Engineer: The nanobody covers a surface of loops and short stretches of strand on its target, an Ogr/Delta-like zinc finger from Cyanobacteriota.

The target sequence is: MDAFSPTPPAWTMTATHALKFCCPRCQAPASLATEVWLNRRSPVIKADGRRQWQEFYHCACGQVWWGWSSDRPPSNLVRD

The starting binder is: QVQLQESGGGLVQPGGSLRLSCAASGFISNILGSSWVRQAPGEGREWVSSIEQKSGGAYYADSVKGRFTIARDNVKNTLYLLMDSLKSDDTAVYYCAKFAAVGSPRKRQVYWGQGTQVTVSS

Here is the predicted structure of the unmutated complex.
């Protein structure tokens, strides 16, 4: 699946919001996700005026999770 | 086209040990990580372990923590699964997988191996 597809993949429907921006089940970072989808068509404006969007990750362990782009650690950088 | 091939499986008694290897037939650019998964007869695939390429960080299913170790040898370009204290529940075909960034850093290509049989029986 193209990570920038405008249509959310079906697997994203059950994603858990991961406040720590890693797999909530096995603690693996986003780099170990086998599929990624970015909800860039629906950004949210923060109080400081900056934009953020949801990023969805399908972990290798099978857990599906998401986090805000603004919470992504620099060590997990996968450039656009 | 790059292919992965596992080796090191076999028949072993409970409490025994095995080392599985996974070799690639060629170079894979932009590897993000690697995993082992297993499949017992009549069951779905079960994730076993993953290792992150850059950090070397390793992650394990609860069912294998403390008994299995994932490792890699970048000189030989080989992924390993060291299995100790084997139980009958570990009987399965073991597959390796490698994930690489392709084009976009958020787009992934997964390469799968052919599998190696591990049987734990008294």
């Amino acid at each position: 699946m193209d990570a920038f597809s405008p249509t959310p993949p079906a697997w994203t429907m059950t994603a858990t919001h991961a406040l720590k921006f890693c797999c909530p089940r096995c603690q693996a970072p986003a780099s170990l996700a086998t599929e990624v989808w970015l909800n860039r068509r629906s950004p949210v404006i923060k109080a400081d005026g900056r934009r953020q969007w949801q990023e969805f990750y399908h972990c290798a362990c099978g857990q599906v999770w998401w986090g805000w782009s603004s919470d992504r650690p620099p060590s997990n950088l996968v450039r656009d | 086209q790059v292919q992965l091939q596992e080796s090191g499986g076999g028949l072993v008694q409970p409490g025994g040990s095995l080392r599985l290897s996974c070799a690639a037939s060629g170079f894979i650019s932009n590897i993000l990580g690697s995993s082992w998964v297993r499949q017992a007869p009549g069951e779905g695939r079960e994730w076993v372990s993953s290792i992150e390429q850059k950090s070397g960080g390793a992650y394990y299913a609860d069912s294998v923590k403390g008994r299995f170790t994932i490792a890699r040898d970048n000189v030989k370009n080989t992924l390993y699964l060291l299995m100790d204290s084997l139980k009958s529940d570990d009987t399965a075909v073991y597959y390796c997988a490698k994930f690489a960034a392709v084009g976009s850093p958020r787009k992934r290509q997964v390469y799968w191996g052919q599998g190696t049989q591990v049987t734990v029986s008294s």

What sits on that surface?

Analyst: Binder W47, E52 and Y59 cover target loops around P29 and A60, while F99, R106 and R108 of the binder's CDR3 reach the strands. Numbering is sequential along each chain, with no antibody scheme. Every complex here is a model, and every outcome is computed from it rather than measured.

Engineer: What does R108L do? That arginine hydrogen-bonds to the backbone of target A33 and rests against T34.

Analyst: Predicted affinity decreases, and the mutant has no reliable placement on the target. A leucine side chain cannot donate a hydrogen bond, which may explain the loss.

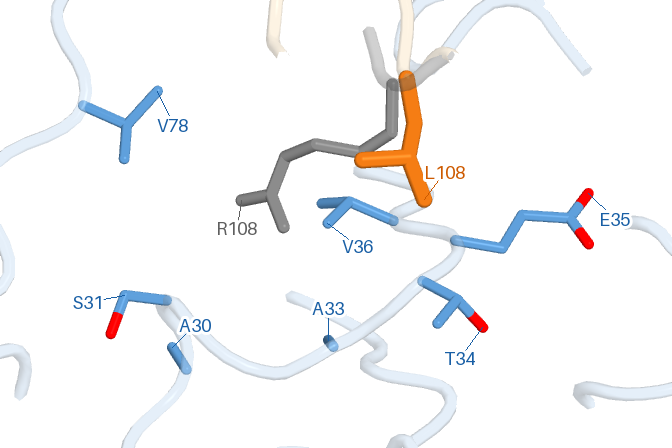
R108L overlaid on the earlier pose near target A33 and T34, with the old side chain gray, the new one orange and target residues blue. In every panel, a dashed line is a polar contact in that particular model; the text follows the consensus of the predictions, so the two can differ.

Engineer: And Y59S, in CDR2? The tyrosine lies across target Q27, A28, P29 and L32.

Analyst: It ranks worse than the start, with an uncertain pose. Serine is probably too small to cover that loop as the ring does.

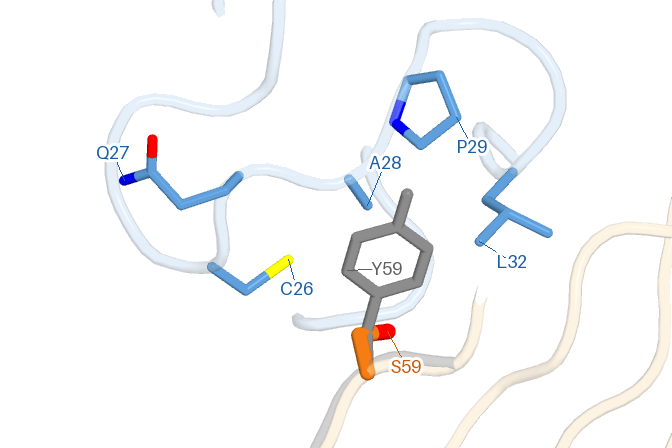
Y59S overlaid on the earlier pose beside target Q27, A28 and P29.

Engineer: S50M/V110Y enlarges two marginal contacts: CDR2's S50 grazes target L32 and A60, and CDR3's V110 grazes target T34.

Analyst: The calculation disfavors the pair and leaves its position unsettled. Crowding is plausible, but either substitution could be responsible.

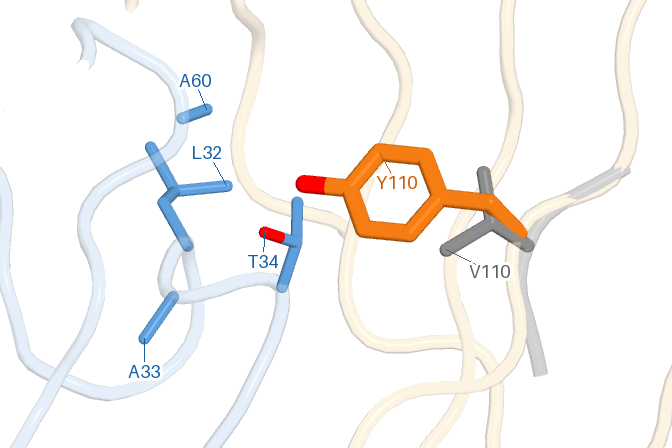
V110Y overlaid on the earlier pose near target T34 and A60.

Engineer: What about L32Y/R106K? Binder L32, in CDR1, brushes target S31 and L32. R106 contacts target L38 and forms salt bridges with E55 and D80, though it sits near the target's positive R72.

Analyst: This is a poorer predicted binder, with no dependable pose. Lysine keeps the charge, but its effect cannot be separated from that of the new tyrosine.

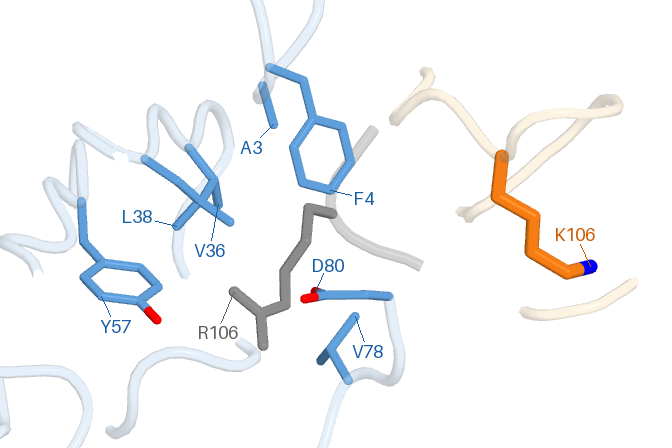
R106K overlaid on the earlier pose near target L38 and D80.

Engineer: S50I/R108K changes the serine beside target L32 and A60, and the arginine that meets target A33 and T34.

Analyst: It is inferior by the score, and its contacts are unclear. Lysine may not reproduce arginine's hydrogen-bond geometry, or isoleucine may fit badly.

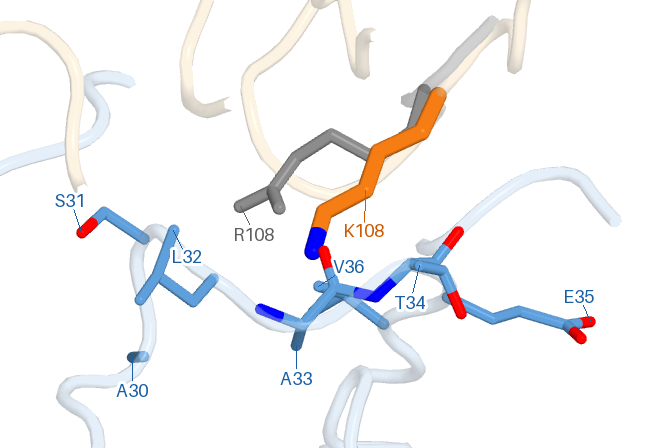
R108K overlaid on the earlier pose near target A33 and T34.

Engineer: And aromatic rings at those same two contacts, S50Y/R108F?

Analyst: That ranks worse and cannot be placed with confidence, so the start remains the incumbent. Phenylalanine offers the target backbone no side-chain donor, although the tyrosine's bulk could also matter.

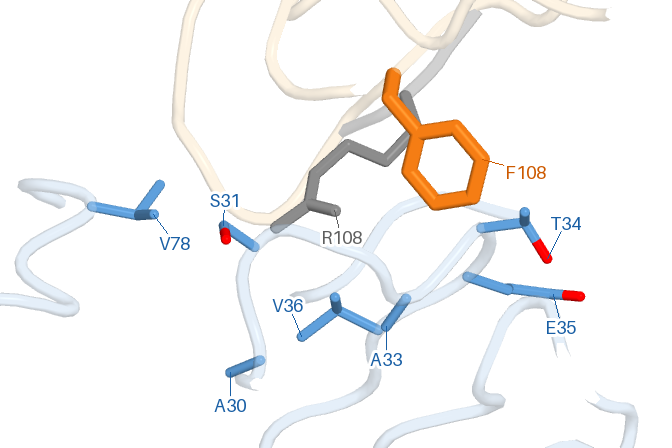
R108F overlaid on the earlier pose near target A33, T34 and V36.

Engineer: R106Y replaces the arginine that touches target L38 and pairs with E55 and D80. How does it fare?

Analyst: Predicted affinity increases greatly, and this mutant becomes the incumbent. Y106 packs against target F4, V36 and L38, and binder P105 gains contact with target L77. An aromatic ring seems to suit this hydrophobic patch well enough to outweigh the lost salt bridges. Removing a positive charge near target R72 may help too.

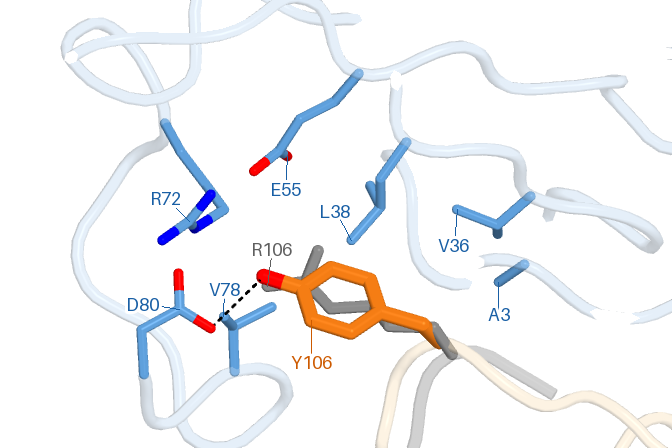
R106Y among target V36, L38, E55, R72 and D80.

Engineer: From there, what does L32E/Y106L do? Binder L32 now leans on target L77, and Y106 on target F4, V36 and L38.

Analyst: It ranks far worse, without a trustworthy pose. Leucine may cover the patch less fully than the ring, and glutamate puts a charge where there was a nonpolar contact. Either could account for it.

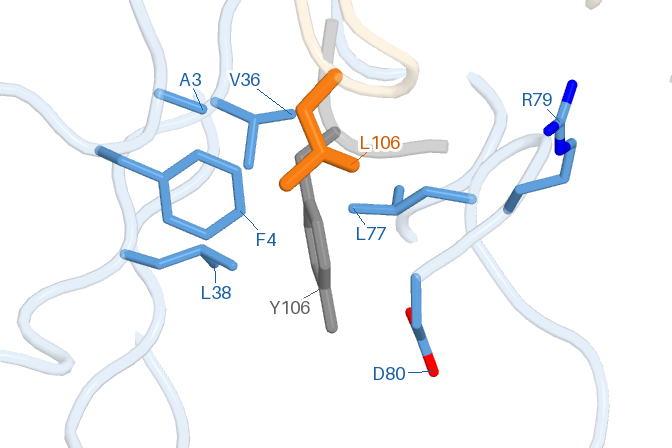
Y106L near target F4, V36, L38 and L77.

Engineer: How about S50N alone? The serine makes only glancing contact with target L32 and A60.

Analyst: The calculation strongly disfavors it and finds no convincing placement. So light a contact does not explain so large a loss, though there may be little room for anything bigger than serine.

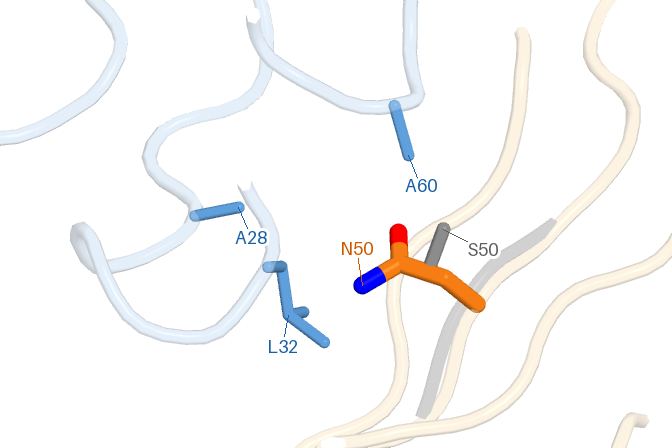
S50N overlaid on the earlier pose near target A28, L32 and A60.

Engineer: F99T/S104I is all in CDR3. F99 presses on target L32, T34 and A60, while S104 just reaches target F4.

Analyst: Predicted affinity decreases sharply. I104 does pack against target F4, but T99 only skims target A33 and T34. Lost packing at binder position 99 is the likelier cause, though the pair does not isolate it.

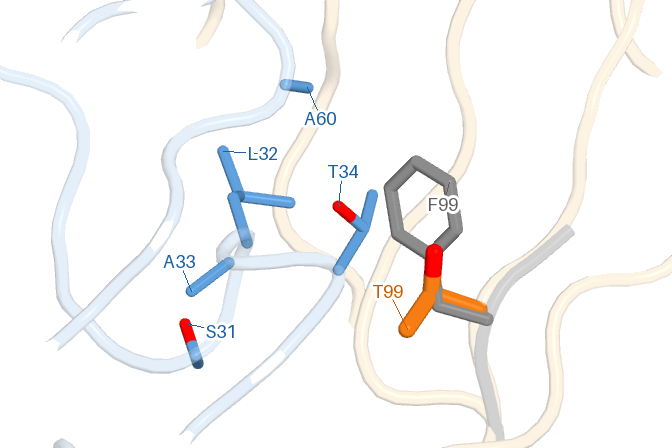
F99T beside target L32, A33, T34 and A60.

Engineer: E52D/F99I changes that phenylalanine along with CDR2's E52, which lies against target P29, S31 and L32 and hydrogen-bonds to S31.

Analyst: This mutant is superior by the score, and both substitutions join Y106 in the incumbent. D52 keeps the hydrogen bond and the contacts with target P29 and L32. I99 sits against target L32 and T34, and binder R108 gains a hydrogen bond to the backbone of target S31. CDR3 may settle more closely, but this comparison alone credits neither substitution.

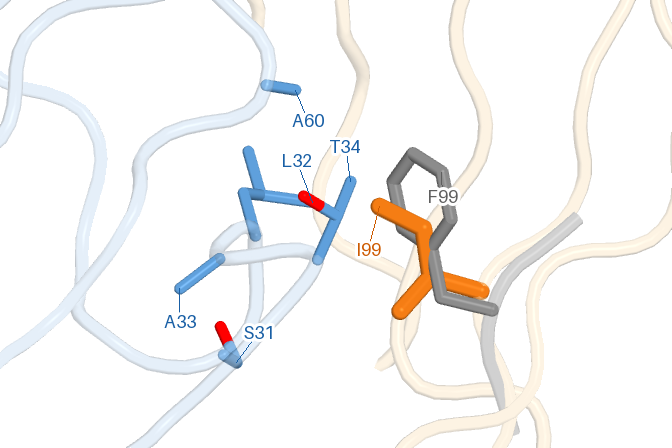
F99I beside target S31, L32, T34 and A60.

Engineer: Then what does the reversal, D52E, show? The aspartate touches target P29 and L32 and bonds to S31.

Analyst: Predicted affinity is essentially unchanged, so the incumbent keeps D52. Glutamate makes the same hydrogen bond and adds packing against target S31, while binder S50 closes on target L32. Either acid appears to serve, which points to F99I as the source of the preceding gain.

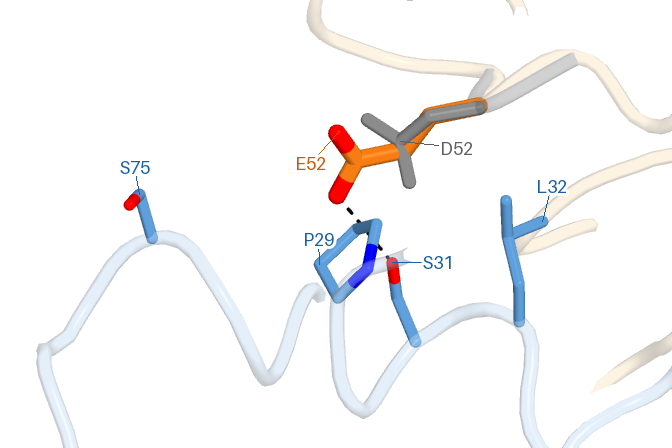
D52E beside target P29, S31 and L32.

Engineer: Consider S34D/Y106R. Binder S34, in CDR1, scarcely meets target L32, and Y106 now contacts target F4, V36, L38 and L77.

Analyst: It is a much poorer predicted binder. D34 still hardly reaches target L32. R106 touches target F4, L38 and D80, but loses V36 and L77 and brings a like charge near R72. That fits the earlier preference for tyrosine, although the aspartate may add its own cost.

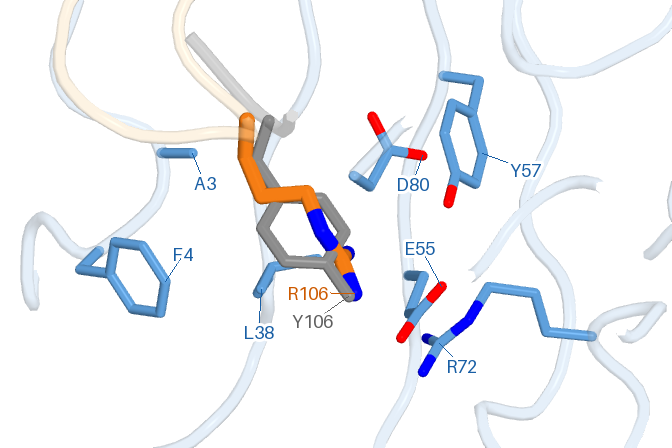
Y106R among target F4, L38, R72 and D80.

Engineer: And G33I/Y106T? It changes the same tyrosine, plus a CDR1 glycine that lightly touches target L32.

Analyst: It ranks far below the incumbent, and its pose is unresolved. Threonine is probably too short to span the hydrophobic patch, and replacing glycine could also strain CDR1.

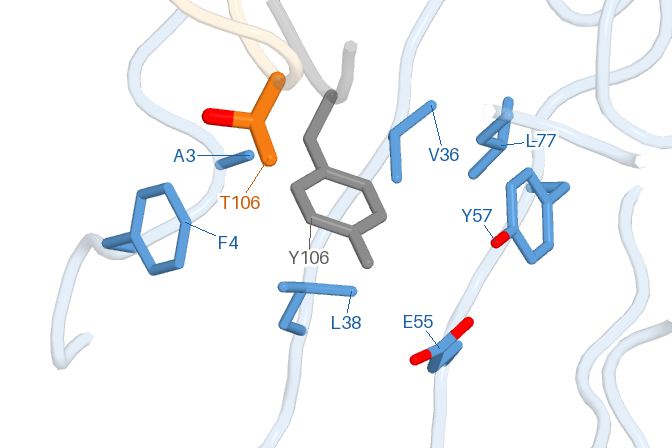
Y106T overlaid on the earlier pose near target F4, V36, L38 and L77.

Engineer: Y59F removes the hydroxyl from the ring covering target Q27, A28, P29 and L32. Does that matter?

Analyst: The two rank about level, and the incumbent retains Y59. Phenylalanine covers the same residues. Taken with Y59S, this suggests that the ring does the work.

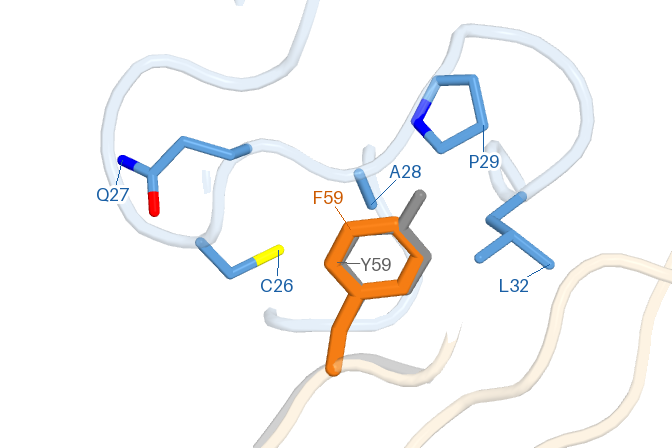
Y59F against target Q27, A28, P29 and L32.

Engineer: What about G103W/S104E, in CDR3? G103 has no consistent target contact, and S104 grazes target F4.

Analyst: The pair is disfavored by the calculation. W103 finds no steady partner, E104 lies near the target's negative D2, and binder D52 loses its packing against target L32. Repulsion is a plausible cause, though tryptophan might also disturb the loop.

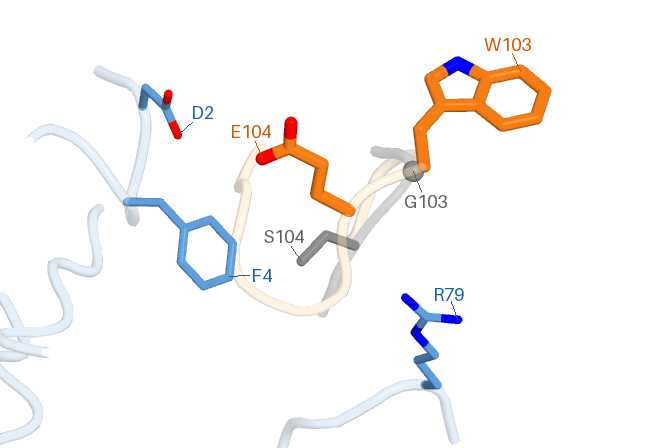
S104E and G103W with target D2, F4 and R79.

Engineer: Which design ranks best overall?

Analyst: The incumbent, carrying E52D/F99I/R106Y. Its predicted affinity is far higher than the start's, and its interface is modeled with confidence.

Its sequence is: QVQLQESGGGLVQPGGSLRLSCAASGFISNILGSSWVRQAPGEGREWVSSIDQKSGGAYYADSVKGRFTIARDNVKNTLYLLMDSLKSDDTAVYYCAKIAAVGSPYKRQVYWGQGTQVTVSS

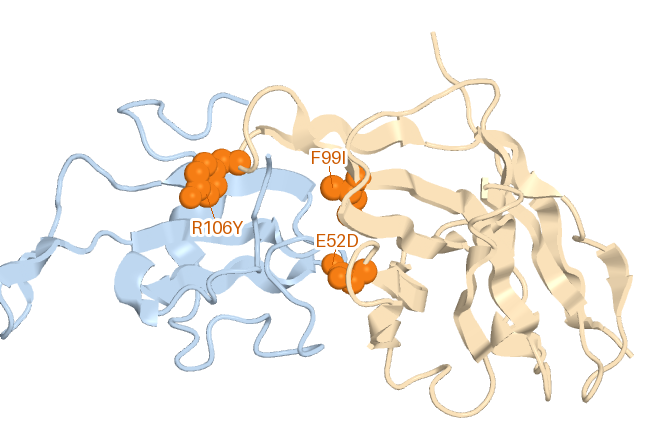
The whole final complex, with the target pale blue, the binder pale orange and the E52D/F99I/R106Y side chains as orange spheres.

Engineer: So what does this target want from a binder?

Analyst: The predictions favor nonpolar packing supported by hydrogen bonds to a target loop. Above all, they favor tyrosine at binder position 106, against target F4, V36, L38 and L77. They also prefer isoleucine at 99 against target L32 and T34, an aromatic ring at 59 over target Q27 to P29, and arginine at 108 to bond with the backbone of target A30, S31 and A33. Either acid at 52 can engage target S31. Binder W47 and P105 add packing, though neither is varied here.

The calculation disfavors serine at binder position 59, asparagine at 50, leucine at 108 and arginine at 106, despite its salt bridges. With less certainty, because they come in pairs, the mutants also argue against bulkier residues at 50, threonine at 99, other nonaromatic side chains at 106, and a negative charge at 104 beside target D2.